# An antibody Fv designed against a DUF2007 domain-containing protein

The target is a DUF2007 domain-containing protein from an Armatimonadota bacterium.

Target sequence: MDMRWYILGERERQRIGQFVAVAAAYDDMTATLVRDHLLQNGIDAAFPPVFTLYWSKPTRIWVHADDEAEALRLLEELRARWVSN

Starting Fv, numbered sequentially along each chain: VH: DVQLQESGPSLVKPSQTLSLTCSVTGDSIKYEWWSWIRKFPGNRLEYMGFVGFKRLKLYNPSLKSRISITRDTSKNQYYLDLNSVTTEDTATYYCANGSLEYWGQGTLVTVSA VL: DIVLTQSPATLSVTPGNSVSLSCRASQSVDDDLHWYQQKSHESPRLLIKYATQRASGIPSRFSGSGSGTDFTLSINSVETEDFGMYFCQQSDLFLATFGGGTKLEIK

All structures and binding outcomes here are computed, and none is measured.

Mutant 1 has isoleucine in place of heavy Leu58 (CDR-H2) and phenylalanine in place of light Asp31 (CDR-L1). The starting design cannot be placed reliably on the target, so neither original residue has assignable contacts. The predicted effect is unfavorable for binding. Placement remains uncertain, leaving no structural explanation.

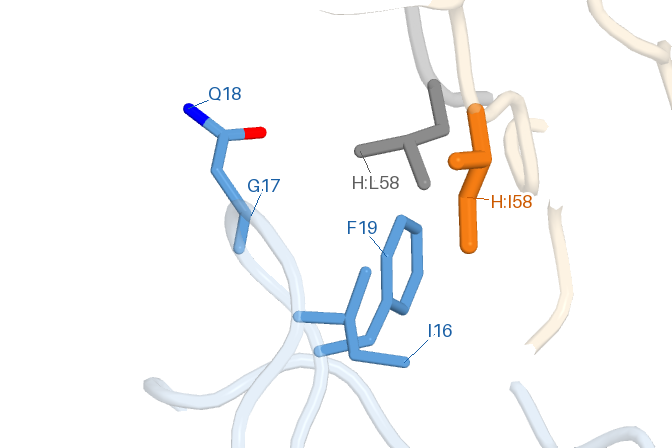
Isoleucine (orange) in place of heavy Leu58 (gray), with target Ile16 through Phe19 (blue). Only one of the repeated predictions is pictured each time, with dashes for its possible hydrogen bonds; the text follows the consensus of the predictions, so the two can differ.

Mutant 2 has valine in place of heavy Trp33 (CDR-H1) and methionine in place of light Tyr50 (CDR-L2), removing aromatic rings whose partners are undefined. With these edits, binding is predicted to go down. Again, no dependable complex emerges to show why.

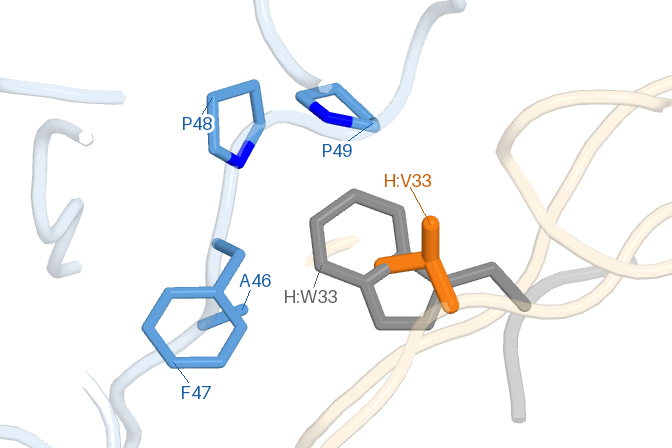
Valine in place of heavy Trp33, with target Ala46 through Pro49.

Mutant 3 has valine in place of both heavy Gly52 (CDR-H2) and light Asp31, whose contacts are likewise undefined. This variant probably binds far better, according to the predictions, and becomes the running best. A defined complex appears, with heavy Val52 against target Ala46 and light Val31 making no consistent contact. Valine may fill space that glycine leaves empty, though neither edit is tested alone.

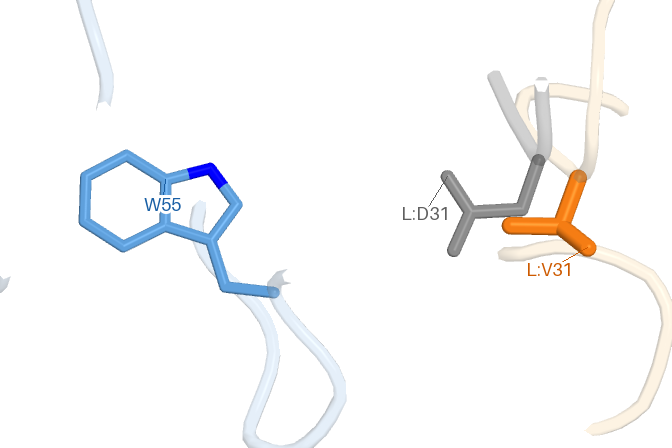
Valine in place of light Asp31, with target Trp55.

Mutant 4 has threonine in place of heavy Arg55, leucine in place of heavy Lys57 (both CDR-H2) and valine in place of light Tyr50. Arg55 lies against target His64, hydrogen-bonds to it and forms salt bridges with Asp66 and Asp67. Lys57 grazes target Phe19, and Tyr50 meets target Val50. Placed in the running best, the edits shift predicted binding very unfavorably. Thr55 hydrogen-bonds to target Asp44, Leu57 still grazes Phe19, and light Val50 meets target Trp55. Despite added contacts with target Phe51, losing the charge pairs is a plausible cost.

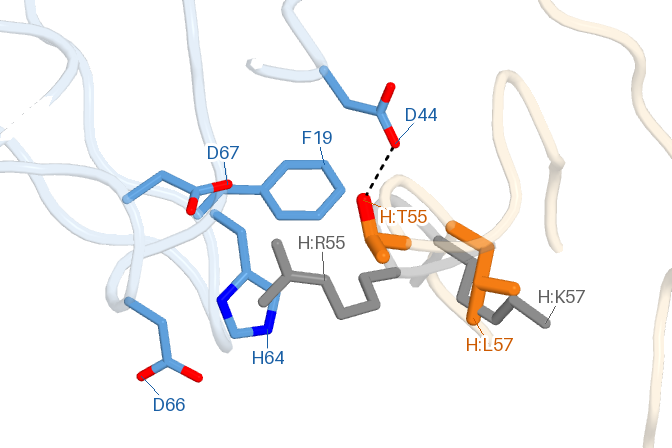
Threonine and leucine in place of heavy Arg55 and Lys57, with target Phe19, Asp44, His64, Asp66 and Asp67.

Mutant 5 has serine in place of heavy Leu56 (CDR-H2), which nestles among target Phe19, Asp44, Val63 and His64. What this produces is much weaker predicted binding. Serine retains only Phe19 and is probably too small and polar to fill the site.

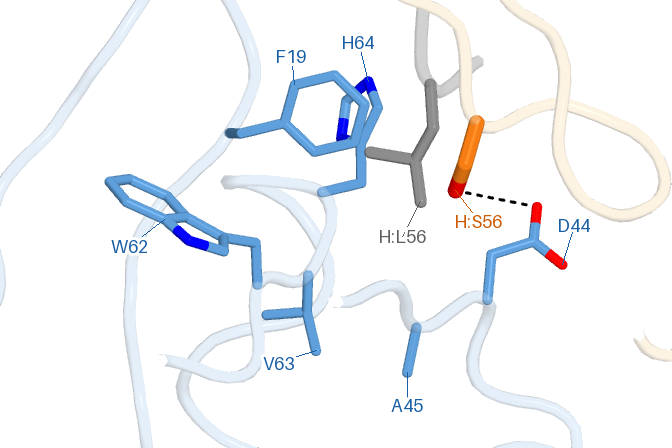
Serine in place of heavy Leu56, with target Phe19, Asp44, Val63 and His64.

Mutant 6 has proline in place of heavy Ser99 (CDR-H3), which rests on target Val50. The computed effect is unfavorable for binding. Proline meets target Pro49 instead, and light Tyr50 gains packing and a backbone hydrogen bond with target Phe51, but heavy Phe53 loses target Ala45. Proline's rigid backbone may disturb the fit beyond its own loop.

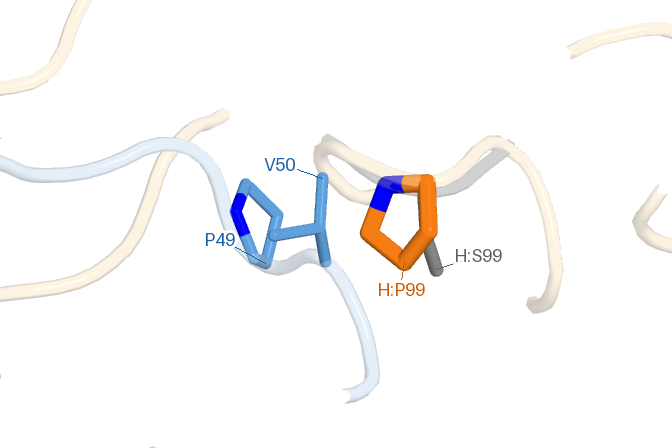
Proline in place of heavy Ser99, with target Pro49 and Val50.

Mutant 7 has leucine in place of heavy Phe53 (CDR-H2), which covers target Leu39, Asp44 and Ala45, and asparagine in place of light Tyr50, which meets target Val50. If these edits are applied, binding is expected to fall. Leu53 keeps the same partners, while Asn50 touches target Phe51. The contacts explain little, although either smaller side chain could bury less nonpolar surface.

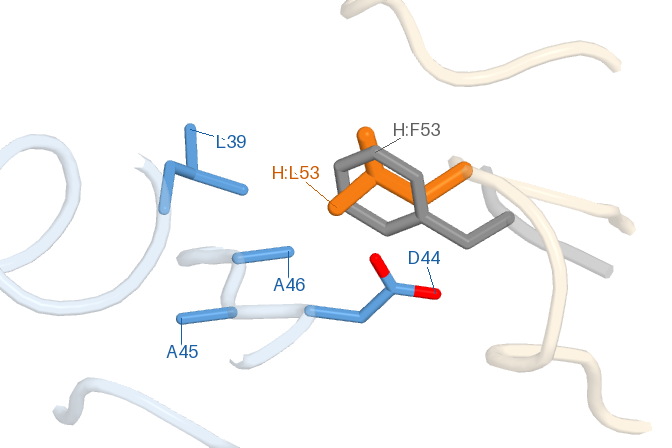
Leucine in place of heavy Phe53, with target Leu39, Asp44, Ala45 and Ala46.

Mutant 8 has isoleucine in place of heavy Leu56, from the site around target Val63 and His64, and phenylalanine in place of heavy Leu58, which brushes target Ile16, Gly17 and Phe19. The variant is predicted to bind far worse. Ile56 keeps Phe19 and Asp44 but trades Val63 and His64 for Ala46, and Phe58 has no lasting partner. The light chain gains contacts, while heavy Phe50 loses target Phe19 and heavy Phe53 loses target Ala45. Shape may therefore matter here as well as hydrophobicity.

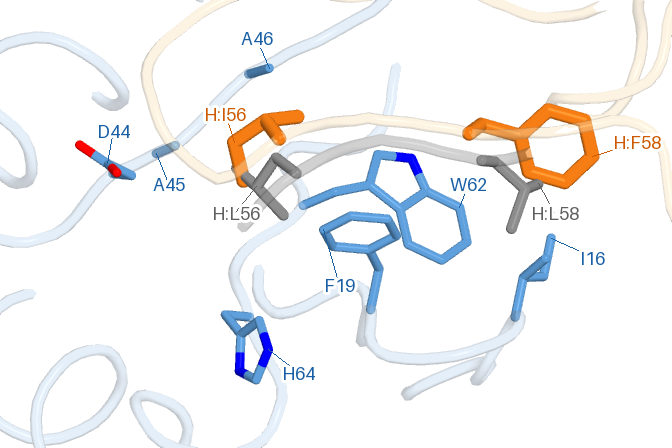
Isoleucine and phenylalanine in place of heavy Leu56 and Leu58, with target Ile16, Phe19, Asp44, Ala46 and His64.

Mutant 9 has phenylalanine in place of heavy Trp33, which lies along target Ala46 through Pro49, and proline in place of heavy Leu56, the partner of target Phe19, Asp44, Val63 and His64. In the running best, the pair shifts computed binding sharply downward. The complex is no longer well defined. Given mutant 5, losing leucine may suffice, and proline could also distort the loop.

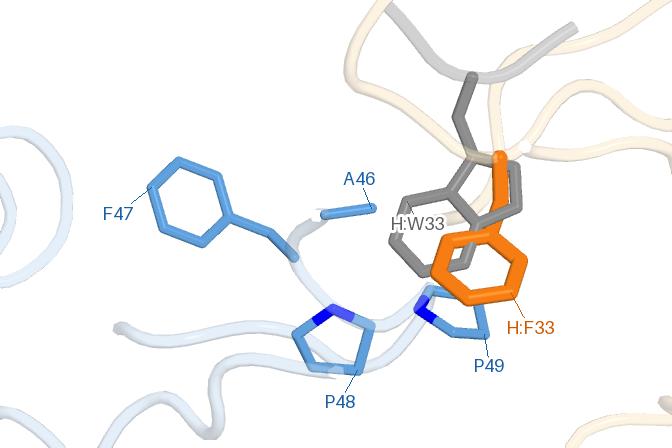
Phenylalanine in place of heavy Trp33, with target Ala46 through Pro49.

Mutant 10 has asparagine in place of heavy Gly98 (CDR-H3), which just reaches target Pro49. The result is much weaker modelled binding. Asparagine contacts Pro49 more fully, so contacts alone do not explain this. The loop may need glycine's small size or backbone freedom.

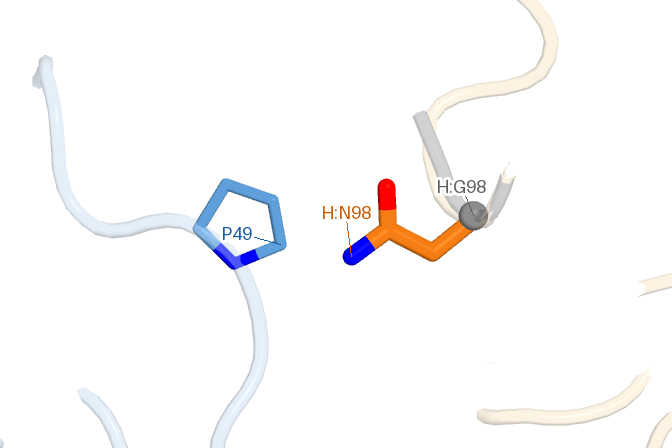
Asparagine in place of heavy Gly98, with target Pro49.

Mutant 11 has phenylalanine in place of heavy Tyr31 (CDR-H1), proline in place of heavy Phe50 (CDR-H2) and glutamine in place of light Leu93 (CDR-L3). The original residues touch target Leu39, Phe19 and Ile16, respectively. The predicted effect is strongly unfavorable. Phe31 keeps Leu39, but Pro50 and Gln93 disengage, the Fv shifts, and heavy Leu56 loses target Asp44 and His64. New contacts elsewhere apparently fail to compensate, and no single edit can be blamed.

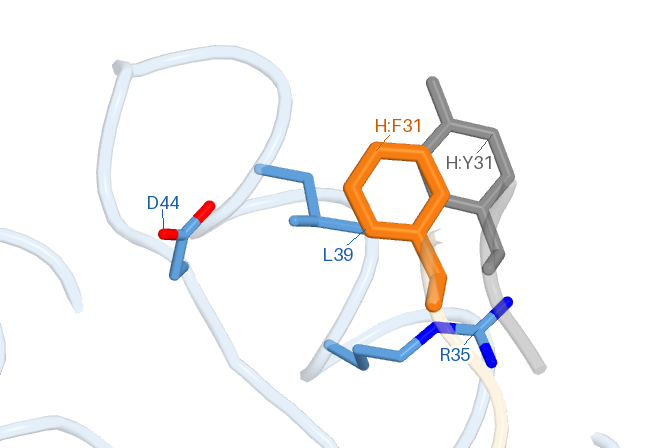
Phenylalanine in place of heavy Tyr31, with target Arg35, Leu39 and Asp44.

Mutant 12 has asparagine in place of light Leu93, which leans on target Ile16. With this edit, binding is predicted to go up, and it joins the running best. Asparagine keeps the Ile16 contact, so the gain has no evident structural cause. A compact polar group may suit this spot, where the longer glutamine of mutant 11 lost contact.

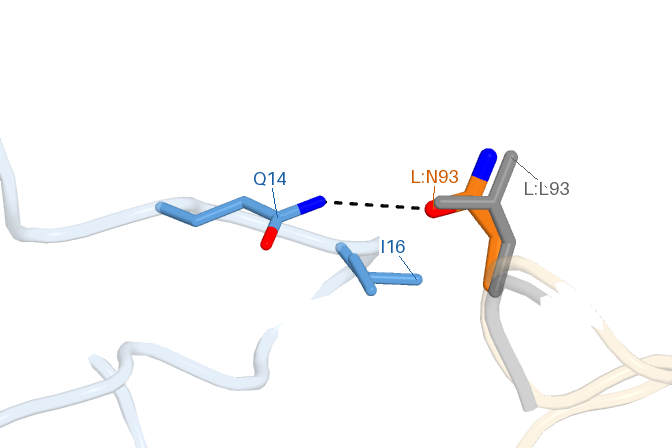
Asparagine in place of light Leu93, with target Gln14 and Ile16.

Mutant 13 has serine in place of light Thr52 (CDR-L2), which has no regular target partner. The variant is expected to bind about equally and is not retained. Serine also stays clear of the target, so the missing methyl group probably matters little.

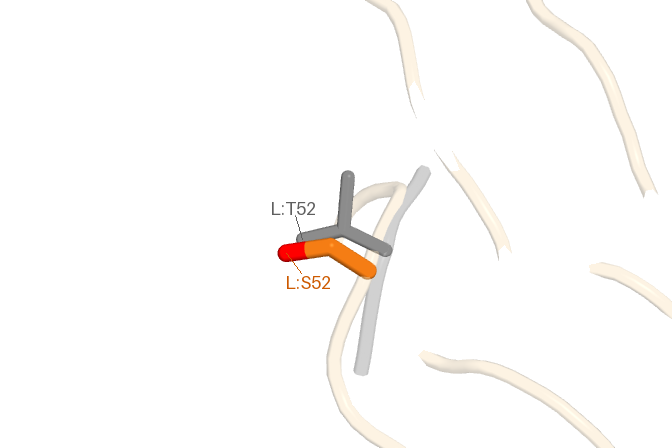
Serine in place of light Thr52, with no target residue near enough to draw.

Mutant 14 has alanine in place of heavy Trp33, threonine in place of heavy Lys57 and arginine in place of heavy Ser99. Trp33 spans target Ala46 through Pro49 and hydrogen-bonds to the Phe47 backbone. Lys57 skims target Phe19, and Ser99 now touches target Pro49. Together the edits shift predicted binding very unfavorably. Ala33 keeps only Pro49, Thr57 still skims Phe19, and Arg99 meets target Phe51. Heavy Phe50 and light Phe94 gain Pro49, but heavy Leu56 loses target Asp44, and light Asp30 loses its salt bridge with target Lys57. A bulky charge beside nonpolar residues may be costly, but the edits cannot be separated.

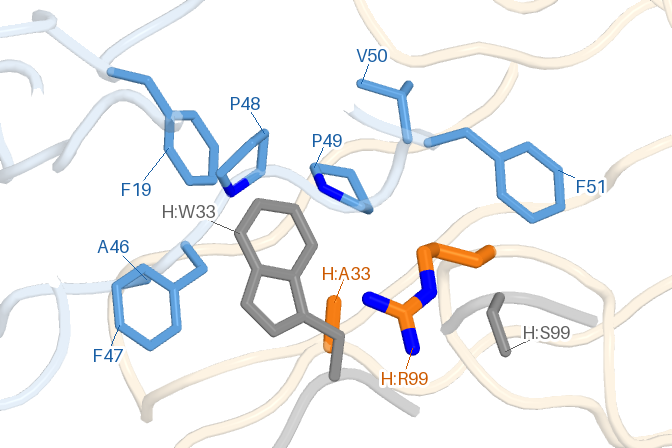
Alanine and arginine in place of heavy Trp33 and Ser99, with target Phe19 and Ala46 through Phe51.

Mutant 15 has serine in place of heavy Tyr31, which rests on target Leu39, and histidine in place of heavy Leu56, which touches target Phe19, Asp44 and His64. What they produce is far weaker predicted binding. The Fv has no reliable placement, possibly because both edits put polar groups where nonpolar surface was buried.

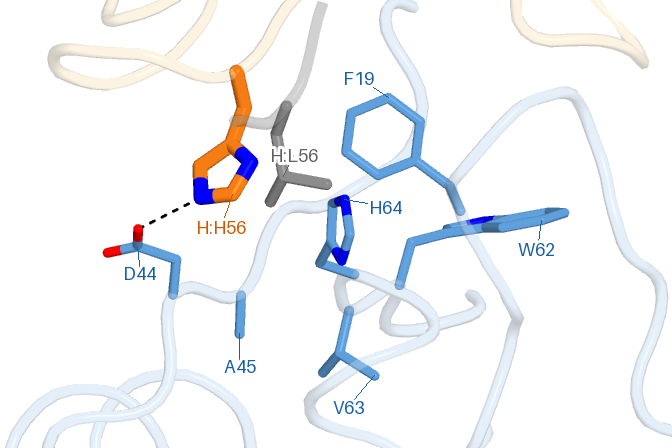
Histidine in place of heavy Leu56, with target Phe19, Asp44, Val63 and His64.

Mutant 16 has alanine in place of heavy Trp33, glutamate in place of light Asp32 (CDR-L1) and tryptophan in place of light Tyr50. Trp33 covers target Ala46 through Pro49 and bonds to the Phe47 backbone, Asp32 lacks a stable partner, and Tyr50 lightly touches target Val50, Phe51, Thr52 and Trp55. The predicted effect is favorable, and all three edits enter the running best. Ala33 keeps only Pro49, while Trp50 settles against target Phe51 and Leu53. Light Glu32 pairs with target Lys57 as light Asp30 lets go. Heavy Glu32 gains a salt bridge with target Arg35, heavy Phe50 gains Pro49 as heavy Ser99 loses it, and heavy Leu56 regains target Val63. Glutamate's reach and tryptophan's broad ring may both help. Alanine is tolerated in this combination, but its own contribution is unknown.

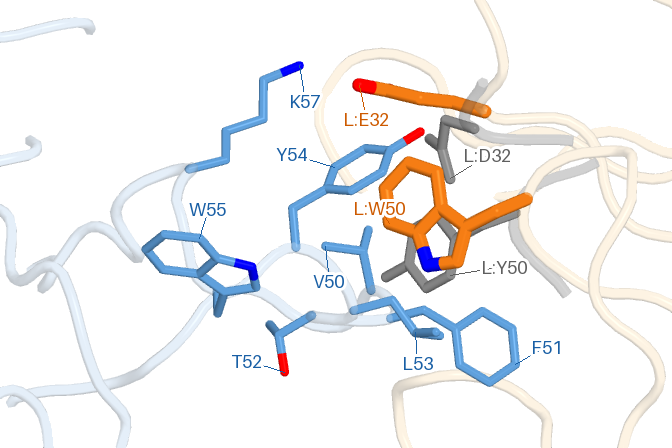
Tryptophan and glutamate in place of light Tyr50 and Asp32, with target Val50 through Trp55 and Lys57.

Mutant 17 has threonine in place of heavy Leu56, which sits among target Phe19, Asp44, Val63 and His64. If this edit is applied, binding is predicted to drop steeply. No trustworthy complex remains. Like serine, threonine probably lacks the nonpolar reach this site needs.

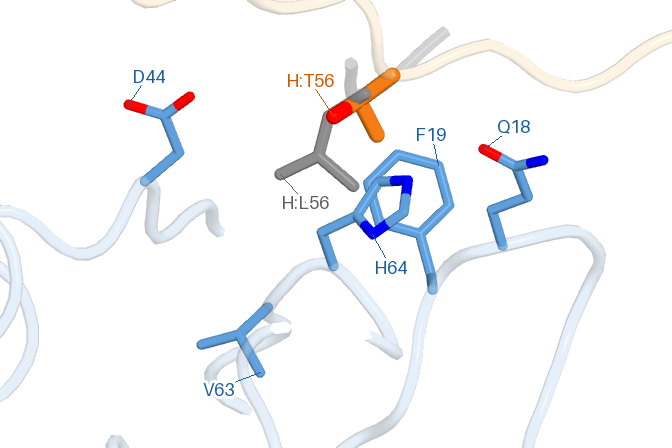
Threonine in place of heavy Leu56, with target Phe19, Asp44, Val63 and His64.

The overall best is mutant 16, which carries heavy Ala33 and Val52 and light Val31, Glu32, Trp50 and Asn93. It has a confidently modelled interface and is predicted to bind far better than the start.

Final Fv: VH: DVQLQESGPSLVKPSQTLSLTCSVTGDSIKYEAWSWIRKFPGNRLEYMGFVVFKRLKLYNPSLKSRISITRDTSKNQYYLDLNSVTTEDTATYYCANGSLEYWGQGTLVTVSA VL: DIVLTQSPATLSVTPGNSVSLSCRASQSVDVELHWYQQKSHESPRLLIKWATQRASGIPSRFSGSGSGTDFTLSINSVETEDFGMYFCQQSDNFLATFGGGTKLEIK

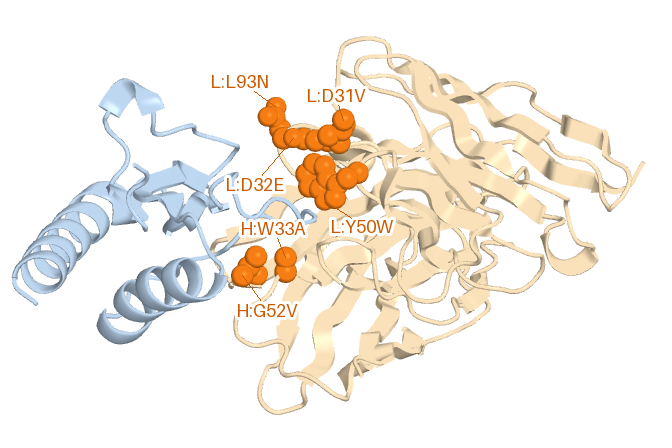
The final complex, with the target pale blue, the binder pale orange and side chains that differ from the start as orange spheres.

Against this target, the predictions favor a largely nonpolar interface with a few complementary charges. The clearest preference is for leucine at heavy 56, among target Phe19, Asp44, Val63 and His64, since every mutant replacing it fares far worse. Nearby, the favored design sets heavy Val52 on target Ala46, heavy Tyr31 and Phe53 on target Leu39, and heavy Phe50 and light Phe94 on target Phe19 and Pro49. Light Trp50 covers target Phe51 and Leu53, and light Asn93 is preferred to leucine beside target Ile16. The charge pairs join heavy Arg55 to target Asp66 and Asp67, heavy Glu32 to target Arg35, and light Glu32 to target Lys57. Many of these preferences rest on combined edits or modelled contacts alone. Single edits argue against small polar residues at heavy 56, asparagine for heavy Gly98 and proline for heavy Ser99.